# Side-chain swaps in a nanobody against a resolvase domain

The starting design is a nanobody against the N-terminal domain of a Lachnospiraceae resolvase. All structures and outcomes here are computed, not measured.

Target sequence: MEQKIFRMNNEQQVEGKETRVPKGQGVIFIKTRMSDNKIHDLVSEMKAVAEETNVDVVDVIVDEFASHDIDRDDISRLSEWMENSRVGIIFVKSITDITDDDEDLEKFIERAMYFDMIIVDFTNHVIIAPYVPEGDVE

Starting nanobody: QVQLVESGGGLVQPGGSLRLSCAASRSLDGGTVVGWYRQAPGKERESVASHLSDRFIFYADSVKGRFTISRDNAKNTVYLQMNSLKPEDTAVYYCTTFNIGTRRESWGQGTQVTVSS

Computed backbone of the complex, before any changes:
Amino acid sequence: MEQKIFRMNNEQQVEGKETRVPKGQGVIFIKTRMSDNKIHDLVSEMKAVAEETNVDVVDVIVDEFASHDIDRDDISRLSEWMENSRVGIIFVKSITDITDDDEDLEKFIERAMYFDMIIVDFTNHVIIAPYVPEGDVE
Amino acid sequence: QVQLVESGGGLVQPGGSLRLSCAASRSLDGGTVVGWYRQAPGKERESVASHLSDRFIFYADSVKGRFTISRDNAKNTVYLQMNSLKPEDTAVYYCTTFNIGTRRESWGQGTQVTVSS
């Protein structure tokens, strides 16, 4: 499994738009049927990384149901955080926890990039981020 | 506006070692991902190693066990220790940063590493 940092090209990102995303706030999303002890250990590890990176974890969503449908309740809860500009970082156990349908996953990631989300994938050690043009951080 | 300057590249025999350094023009905070990429002639640029935190470190399979990324925040410096070098490690190595808070990316100009007998 390849581990890397990569960025999605967001050609439609509007220059000069106001960022409504609170920098330094994040949400943890895990889909699992692990035991309560293992879930606790994983969440603790993810929170430790958030703390080391100055990210405030404002919700922990643990999806223990069998469905992988993109429209399930726990994904709707995650989407509300993202689409209402309440967080800037999404920590996942694996990006495939979102859905196992490749087309739906691609659409979810594209939407996350539109809302200026960073996605941190703990299984693959991958960070997915929107493309930001070089040279301007004012 | 972080400027990155790499040093430590050069010519080395197979099996040798080099330590690359990357000086940053300002403090790197805890939300800054630091990394090394490389590009060999005629090949696409590839990630070699990256560090978000001591709990979140990536190495390409081809360098695991031989290369170590580290950072010294007091010196604003990122290092890549490269041991047991092989001819296939020959490439230009780039230091990079990406801040997860600001979404800003910076790249150094690169340093050449050549592994040849």

Numbering runs sequentially along each chain, not by an antibody scheme. The nanobody's CDR2 lies against a target helix, where its Ser53 and Arg55 engage target Glu52, while its Phe56 rests on the target's Val120–Ile127 stretch. In CDR3, Phe98 and Ile100 touch target Ile118, and Arg103 and Glu105 form salt bridges with target Asp116 and Arg7, respectively. This design begins as the current lead, against which each variant is judged.

## 1. S53G/R103G

Predicted affinity falls sharply. Ser53 in CDR2 hydrogen-bonds to target Glu52, while Arg103 in CDR3 pairs with target Asp116 and bonds to nearby backbone. Glycine can do neither, and the variant has no reliable pose.

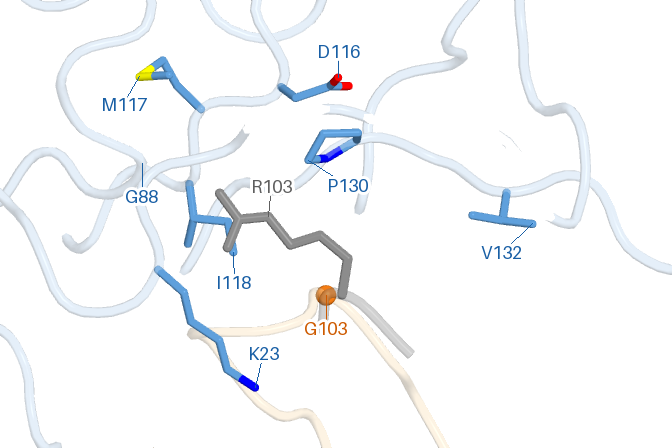
R103G near target Gly88, Asp116 and Ile118, with the old side chain gray, the new one orange and target residues blue. Dashes in these pictures mark polar contacts in a single prediction; the text counts only contacts that most of the models share.

## 2. G30K/V33Y

These CDR1 swaps are predicted to boost binding. Gly30 only grazes target Glu52, Thr53 and Asn54, whereas lysine's long chain lies against them. Tyr33 keeps valine's contact with target Ile5 and also reaches target Ile127 as the pose shifts. Either added surface could help, and both carry forward in the current lead.

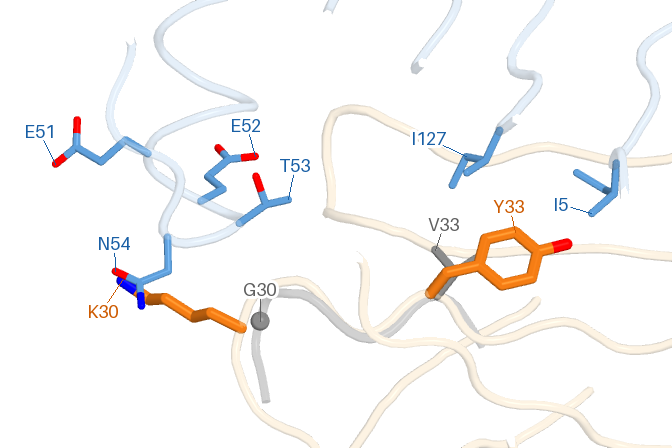
G30K/V33Y with target Ile5, Glu52, Thr53, Asn54 and Ile127.

## 3. K30L/R103D

This pair is computed to be highly unfavorable. Leucine replaces the lysine lying along target Glu52–Asn54, and aspartate puts a negative charge where Arg103 meets target Asp116. Repulsion is plausible, but without a dependable pose this remains an inference.

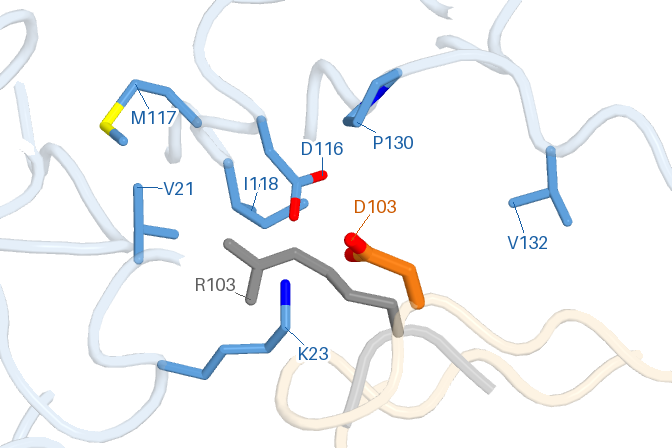
R103D, overlaid on the earlier pose, near target Asp116, Met117 and Ile118.

## 4. K30G/F56Y

The modelled interaction gets weaker. Glycine gives up most of Lys30's contact. In CDR2, Tyr56 adds hydrogen bonds to the backbone of target Asp121 and Val126 but loses phenylalanine's packing against target Phe122. The new bonds apparently do not offset the losses.

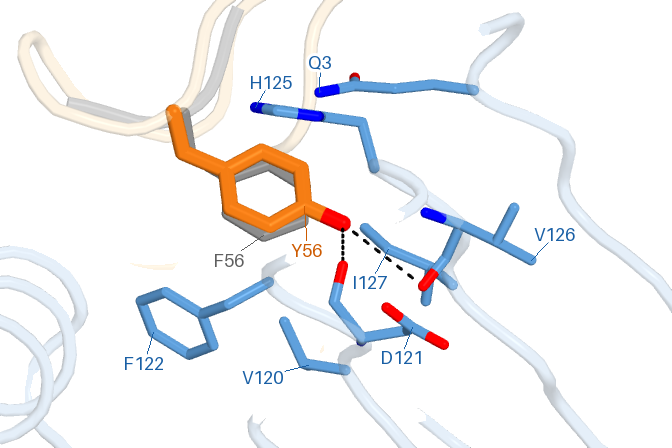
F56Y among target Val120, Asp121, Phe122, His125 and Val126.

## 5. G31S/E105L

Predicted affinity rises substantially. Where Gly31 in CDR1 makes little contact, serine hydrogen-bonds to the backbone of target Thr53. In CDR3, Leu105 trades glutamate's salt bridge with target Arg7 for packing against target Pro130 and Tyr131, rings that suit a nonpolar partner.

The nanobody also shifts: its Tyr33 gains target Ile118 and Ala129, and its framework Arg45 bonds to the backbone of target Val132. Both swaps join the current lead.

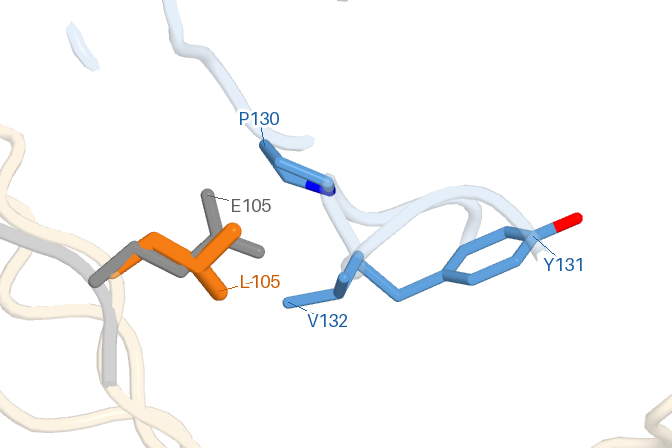
E105L beside target Pro130, Tyr131 and Val132, with the old binder overlaid on the new pose.

## 6. S53Y/I100T

These swaps are predicted to diminish binding. Tyr53 leans on the target helix but lacks serine's hydrogen bond to target Glu52. In CDR3, Ile100 sits against target Thr53, Val55, Gly88 and Ile89, a largely nonpolar patch that the smaller, more polar threonine only brushes. Either loss could matter.

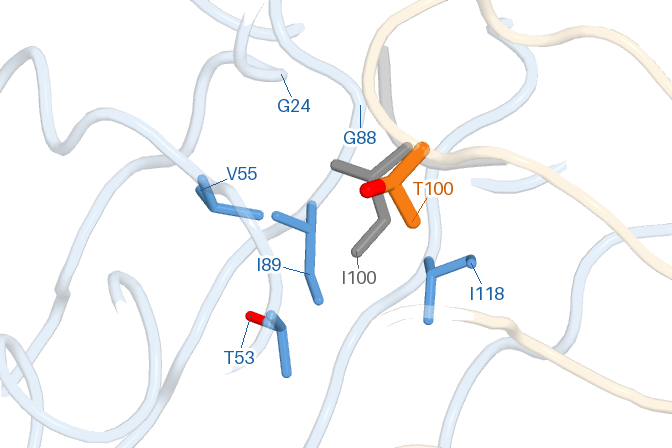
I100T facing target Thr53, Val55, Gly88 and Ile89.

## 7. Y33I/R103L

The modelled interaction gets much weaker. Ile33 keeps target Ile127 but loses tyrosine's reach to target Ile118 and Ala129. In the current lead, Arg103 hydrogen-bonds to the backbone of target Ser85 and Phe115. Leucine's side chain cannot, and it settles against target Val21, Asp116 and Ile118 as the pose moves.

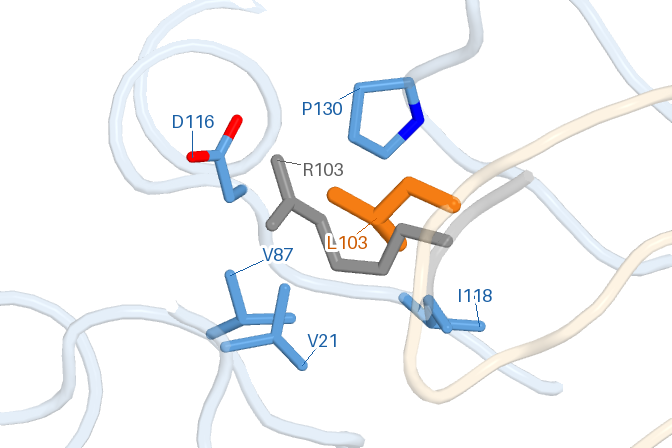
R103L near target Val21, Asp116 and Ile118, with the old binder overlaid on the new pose.

## 8. I100F/L105F

This CDR3 pair is predicted to be strongly deleterious. Phe100 covers much the same patch as isoleucine, exchanging target Gly88 for Ile118, while Phe105 keeps target Pro130 but loses Tyr131. The nanobody's Ser31 also loses its bond to target Thr53. A rigid ring at position 100 may fit poorly enough to disturb neighboring CDR1.

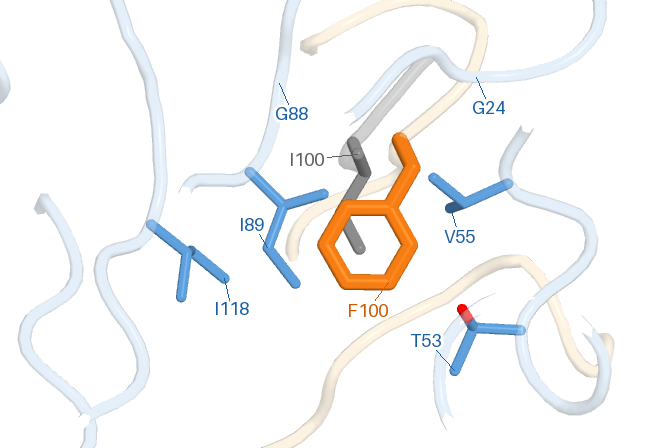
I100F with target Thr53, Val55, Ile89 and Ile118.

## 9. R26T/L105F

The variant is predicted to be neutral, so the current lead stays. Neither arginine nor threonine at CDR1 position 26 touches the target consistently. Phe105 retains leucine's contacts with target Pro130 and Tyr131 and adds target Val132. Its apparent tolerance here points to I100F as the main liability in the previous variant.

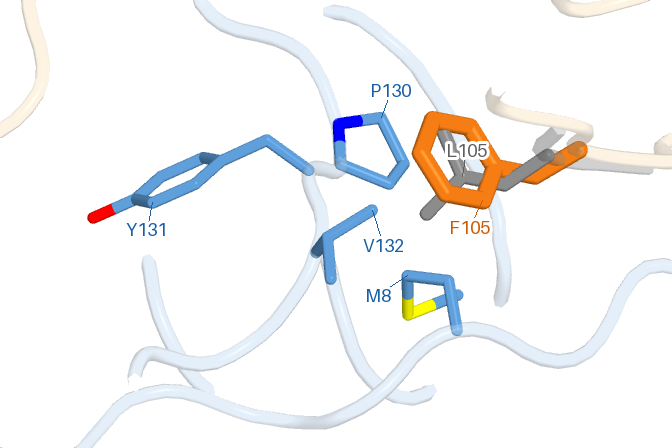
L105F beside target Pro130, Tyr131 and Val132.

## 10. S31Y/I100N

Predicted affinity drops steeply. Tyr31 spreads over target Val21 and Glu52–Asn54 but lacks serine's bond to the backbone of target Thr53. Asn100 bonds to that backbone instead, placing a polar amide against target Val55 and Ile89, which probably suits them less than isoleucine does. The pose shifts, and the nanobody's Lys30 loses target Glu52 and Asn54.

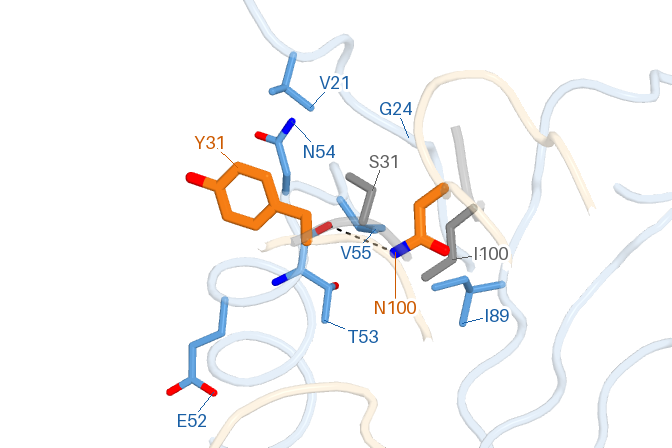
S31Y/I100N with target Val21, Glu52, Thr53, Asn54, Val55 and Ile89.

## 11. I57T/I100S

The result is computed to be very unfavorable. In CDR2, Ile57 makes a backbone hydrogen bond to target His125, which disappears with threonine as the pose changes. Ser100 bonds to the backbone of target Thr53 but abandons isoleucine's packing. A hydrogen bond again seems a poor substitute for covering this patch.

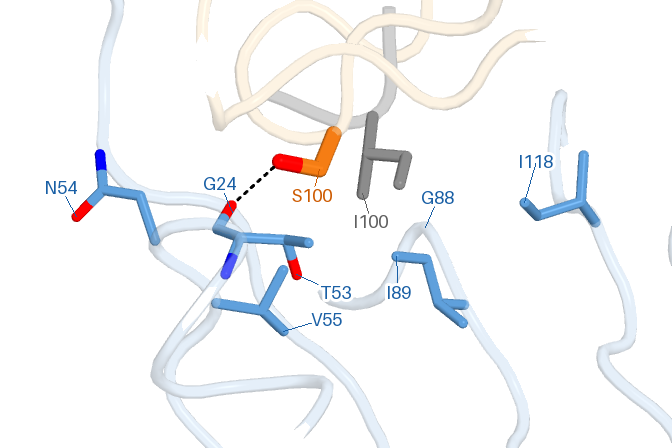
I100S near target Thr53, Val55, Gly88 and Ile89.

## 12. I100G/L105R

These swaps are predicted to diminish binding severely, and no trustworthy pose emerges. Glycine removes the side chain covering target Val55 and Ile89, while arginine brings charge to where leucine meets target Pro130 and Tyr131. Two nonpolar CDR3 contacts are probably compromised at once.

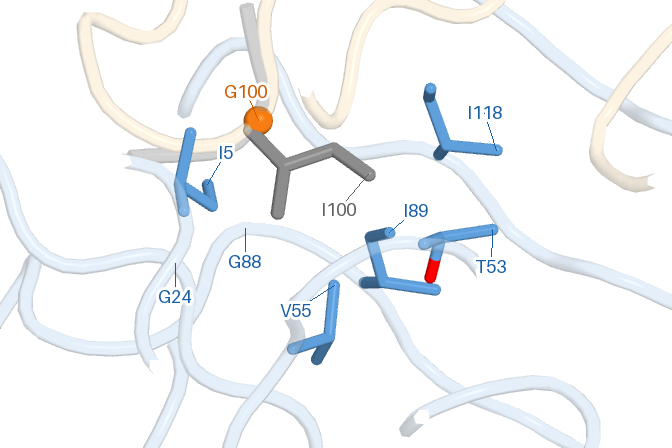
I100G with target Thr53, Val55, Gly88 and Ile89.

## 13. Y33F/L52F

The modelled interaction gets far weaker. Phe33 lacks tyrosine's hydroxyl but keeps its packing partners. In CDR2, Phe52 retains leucine's contacts with target Val49, Thr53, Ile89 and Val120 and adds target Phe91 and Ile118. Crowding is possible, since the bond from nanobody Ile57 to target His125 vanishes, but the contacts do not clearly explain so large a decline.

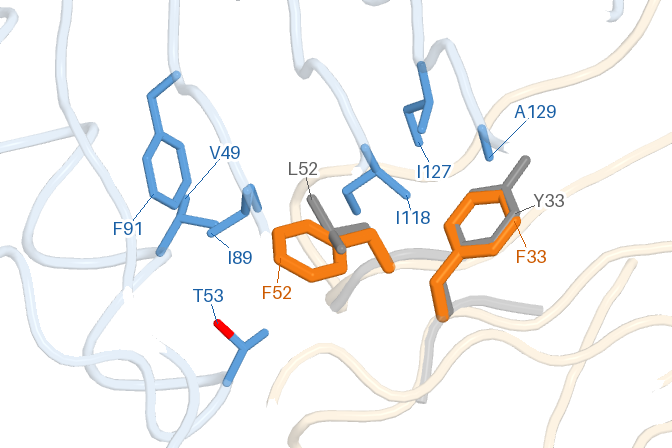
Y33F/L52F among target Val49, Ile89, Phe91, Ile118, Ile127 and Ala129.

## 14. Y33P/S53E

This combination is predicted to be highly deleterious, with no credible pose. Proline removes the ring resting on target Ile118, Ile127 and Ala129 and may distort the nanobody's backbone. Glutamate replaces the serine bonded to target Glu52, possibly setting like charges side by side.

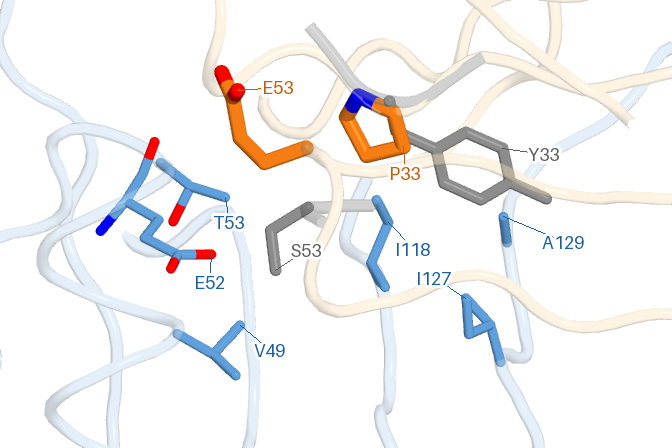
Y33P/S53E, overlaid on the earlier pose, near target Glu52, Ile118, Ile127 and Ala129.

## 15. K30G/L105E

Restoring these two starting residues is computed to be unfavorable. Gly30 again only skims target Glu52–Asn54. Glu105 regains the salt bridge to target Arg7 but gives up leucine's packing on target Pro130 and Tyr131. As the pose shifts, nanobody Tyr33 loses target Ile118 and Ala129, suggesting that its contacts depend on how the other residues seat the nanobody.

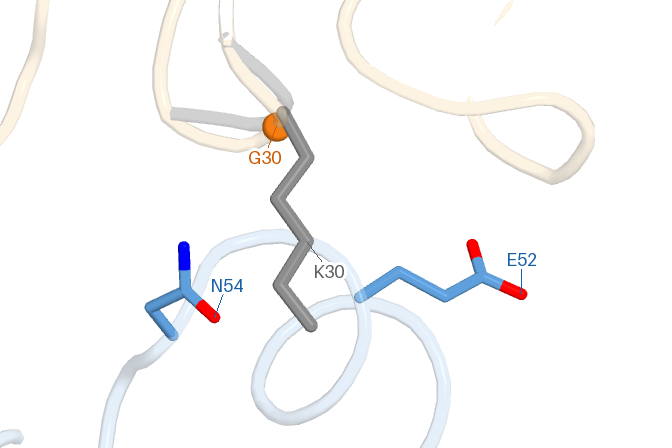
K30G near target Glu52 and Asn54, with the old binder overlaid on the new pose.

## What this target wants from a binder

The best design overall is variant 5, carrying G30K/G31S/V33Y/E105L. Its interface is modelled with confidence, and its predicted binding is far stronger than the starting design's.

Final nanobody: QVQLVESGGGLVQPGGSLRLSCAASRSLDKSTYVGWYRQAPGKERESVASHLSDRFIFYADSVKGRFTISRDNAKNTVYLQMNSLKPEDTAVYYCTTFNIGTRRLSWGQGTQVTVSS

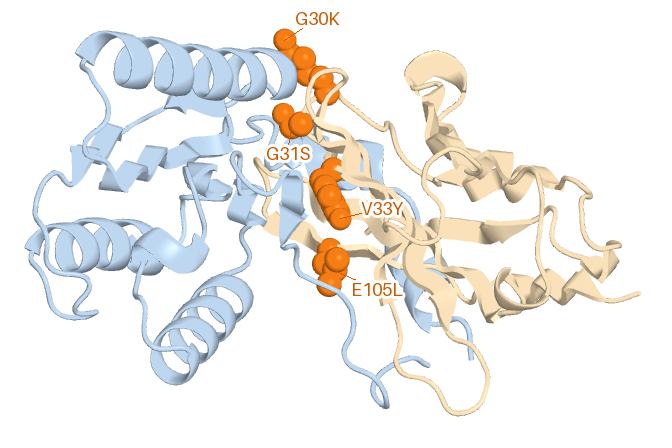
The final complex, with the target pale blue, the nanobody pale orange and side chains that differ from the start as orange spheres.

Because swaps come in pairs, individual preferences are inferred. The predictions favor a nonpolar center on the nanobody: Leu52 against target Val49, Ile89 and Val120, Ile100 against target Val55 and Ile89, and Tyr33 across target Ile118, Ile127 and Ala129. Nanobody Phe56 and Phe98 extend this surface, and position 105 suits leucine or phenylalanine against target Pro130 and Tyr131.

Around that center, the predictions favor a long Lys30 and small hydrogen-bonding serines at nanobody positions 31 and 53, all facing the target's Glu52–Asn54 stretch. They also favor keeping Arg103, which bonds to target backbone.

The modelled results argue against shrinking Ile100 or making it polar, bulky rings at nanobody positions 52 and 100, charge at 105, and acidic residues at 53 or 103. Side chains that fit without dislodging their neighbors appear to serve better than those that simply add contacts.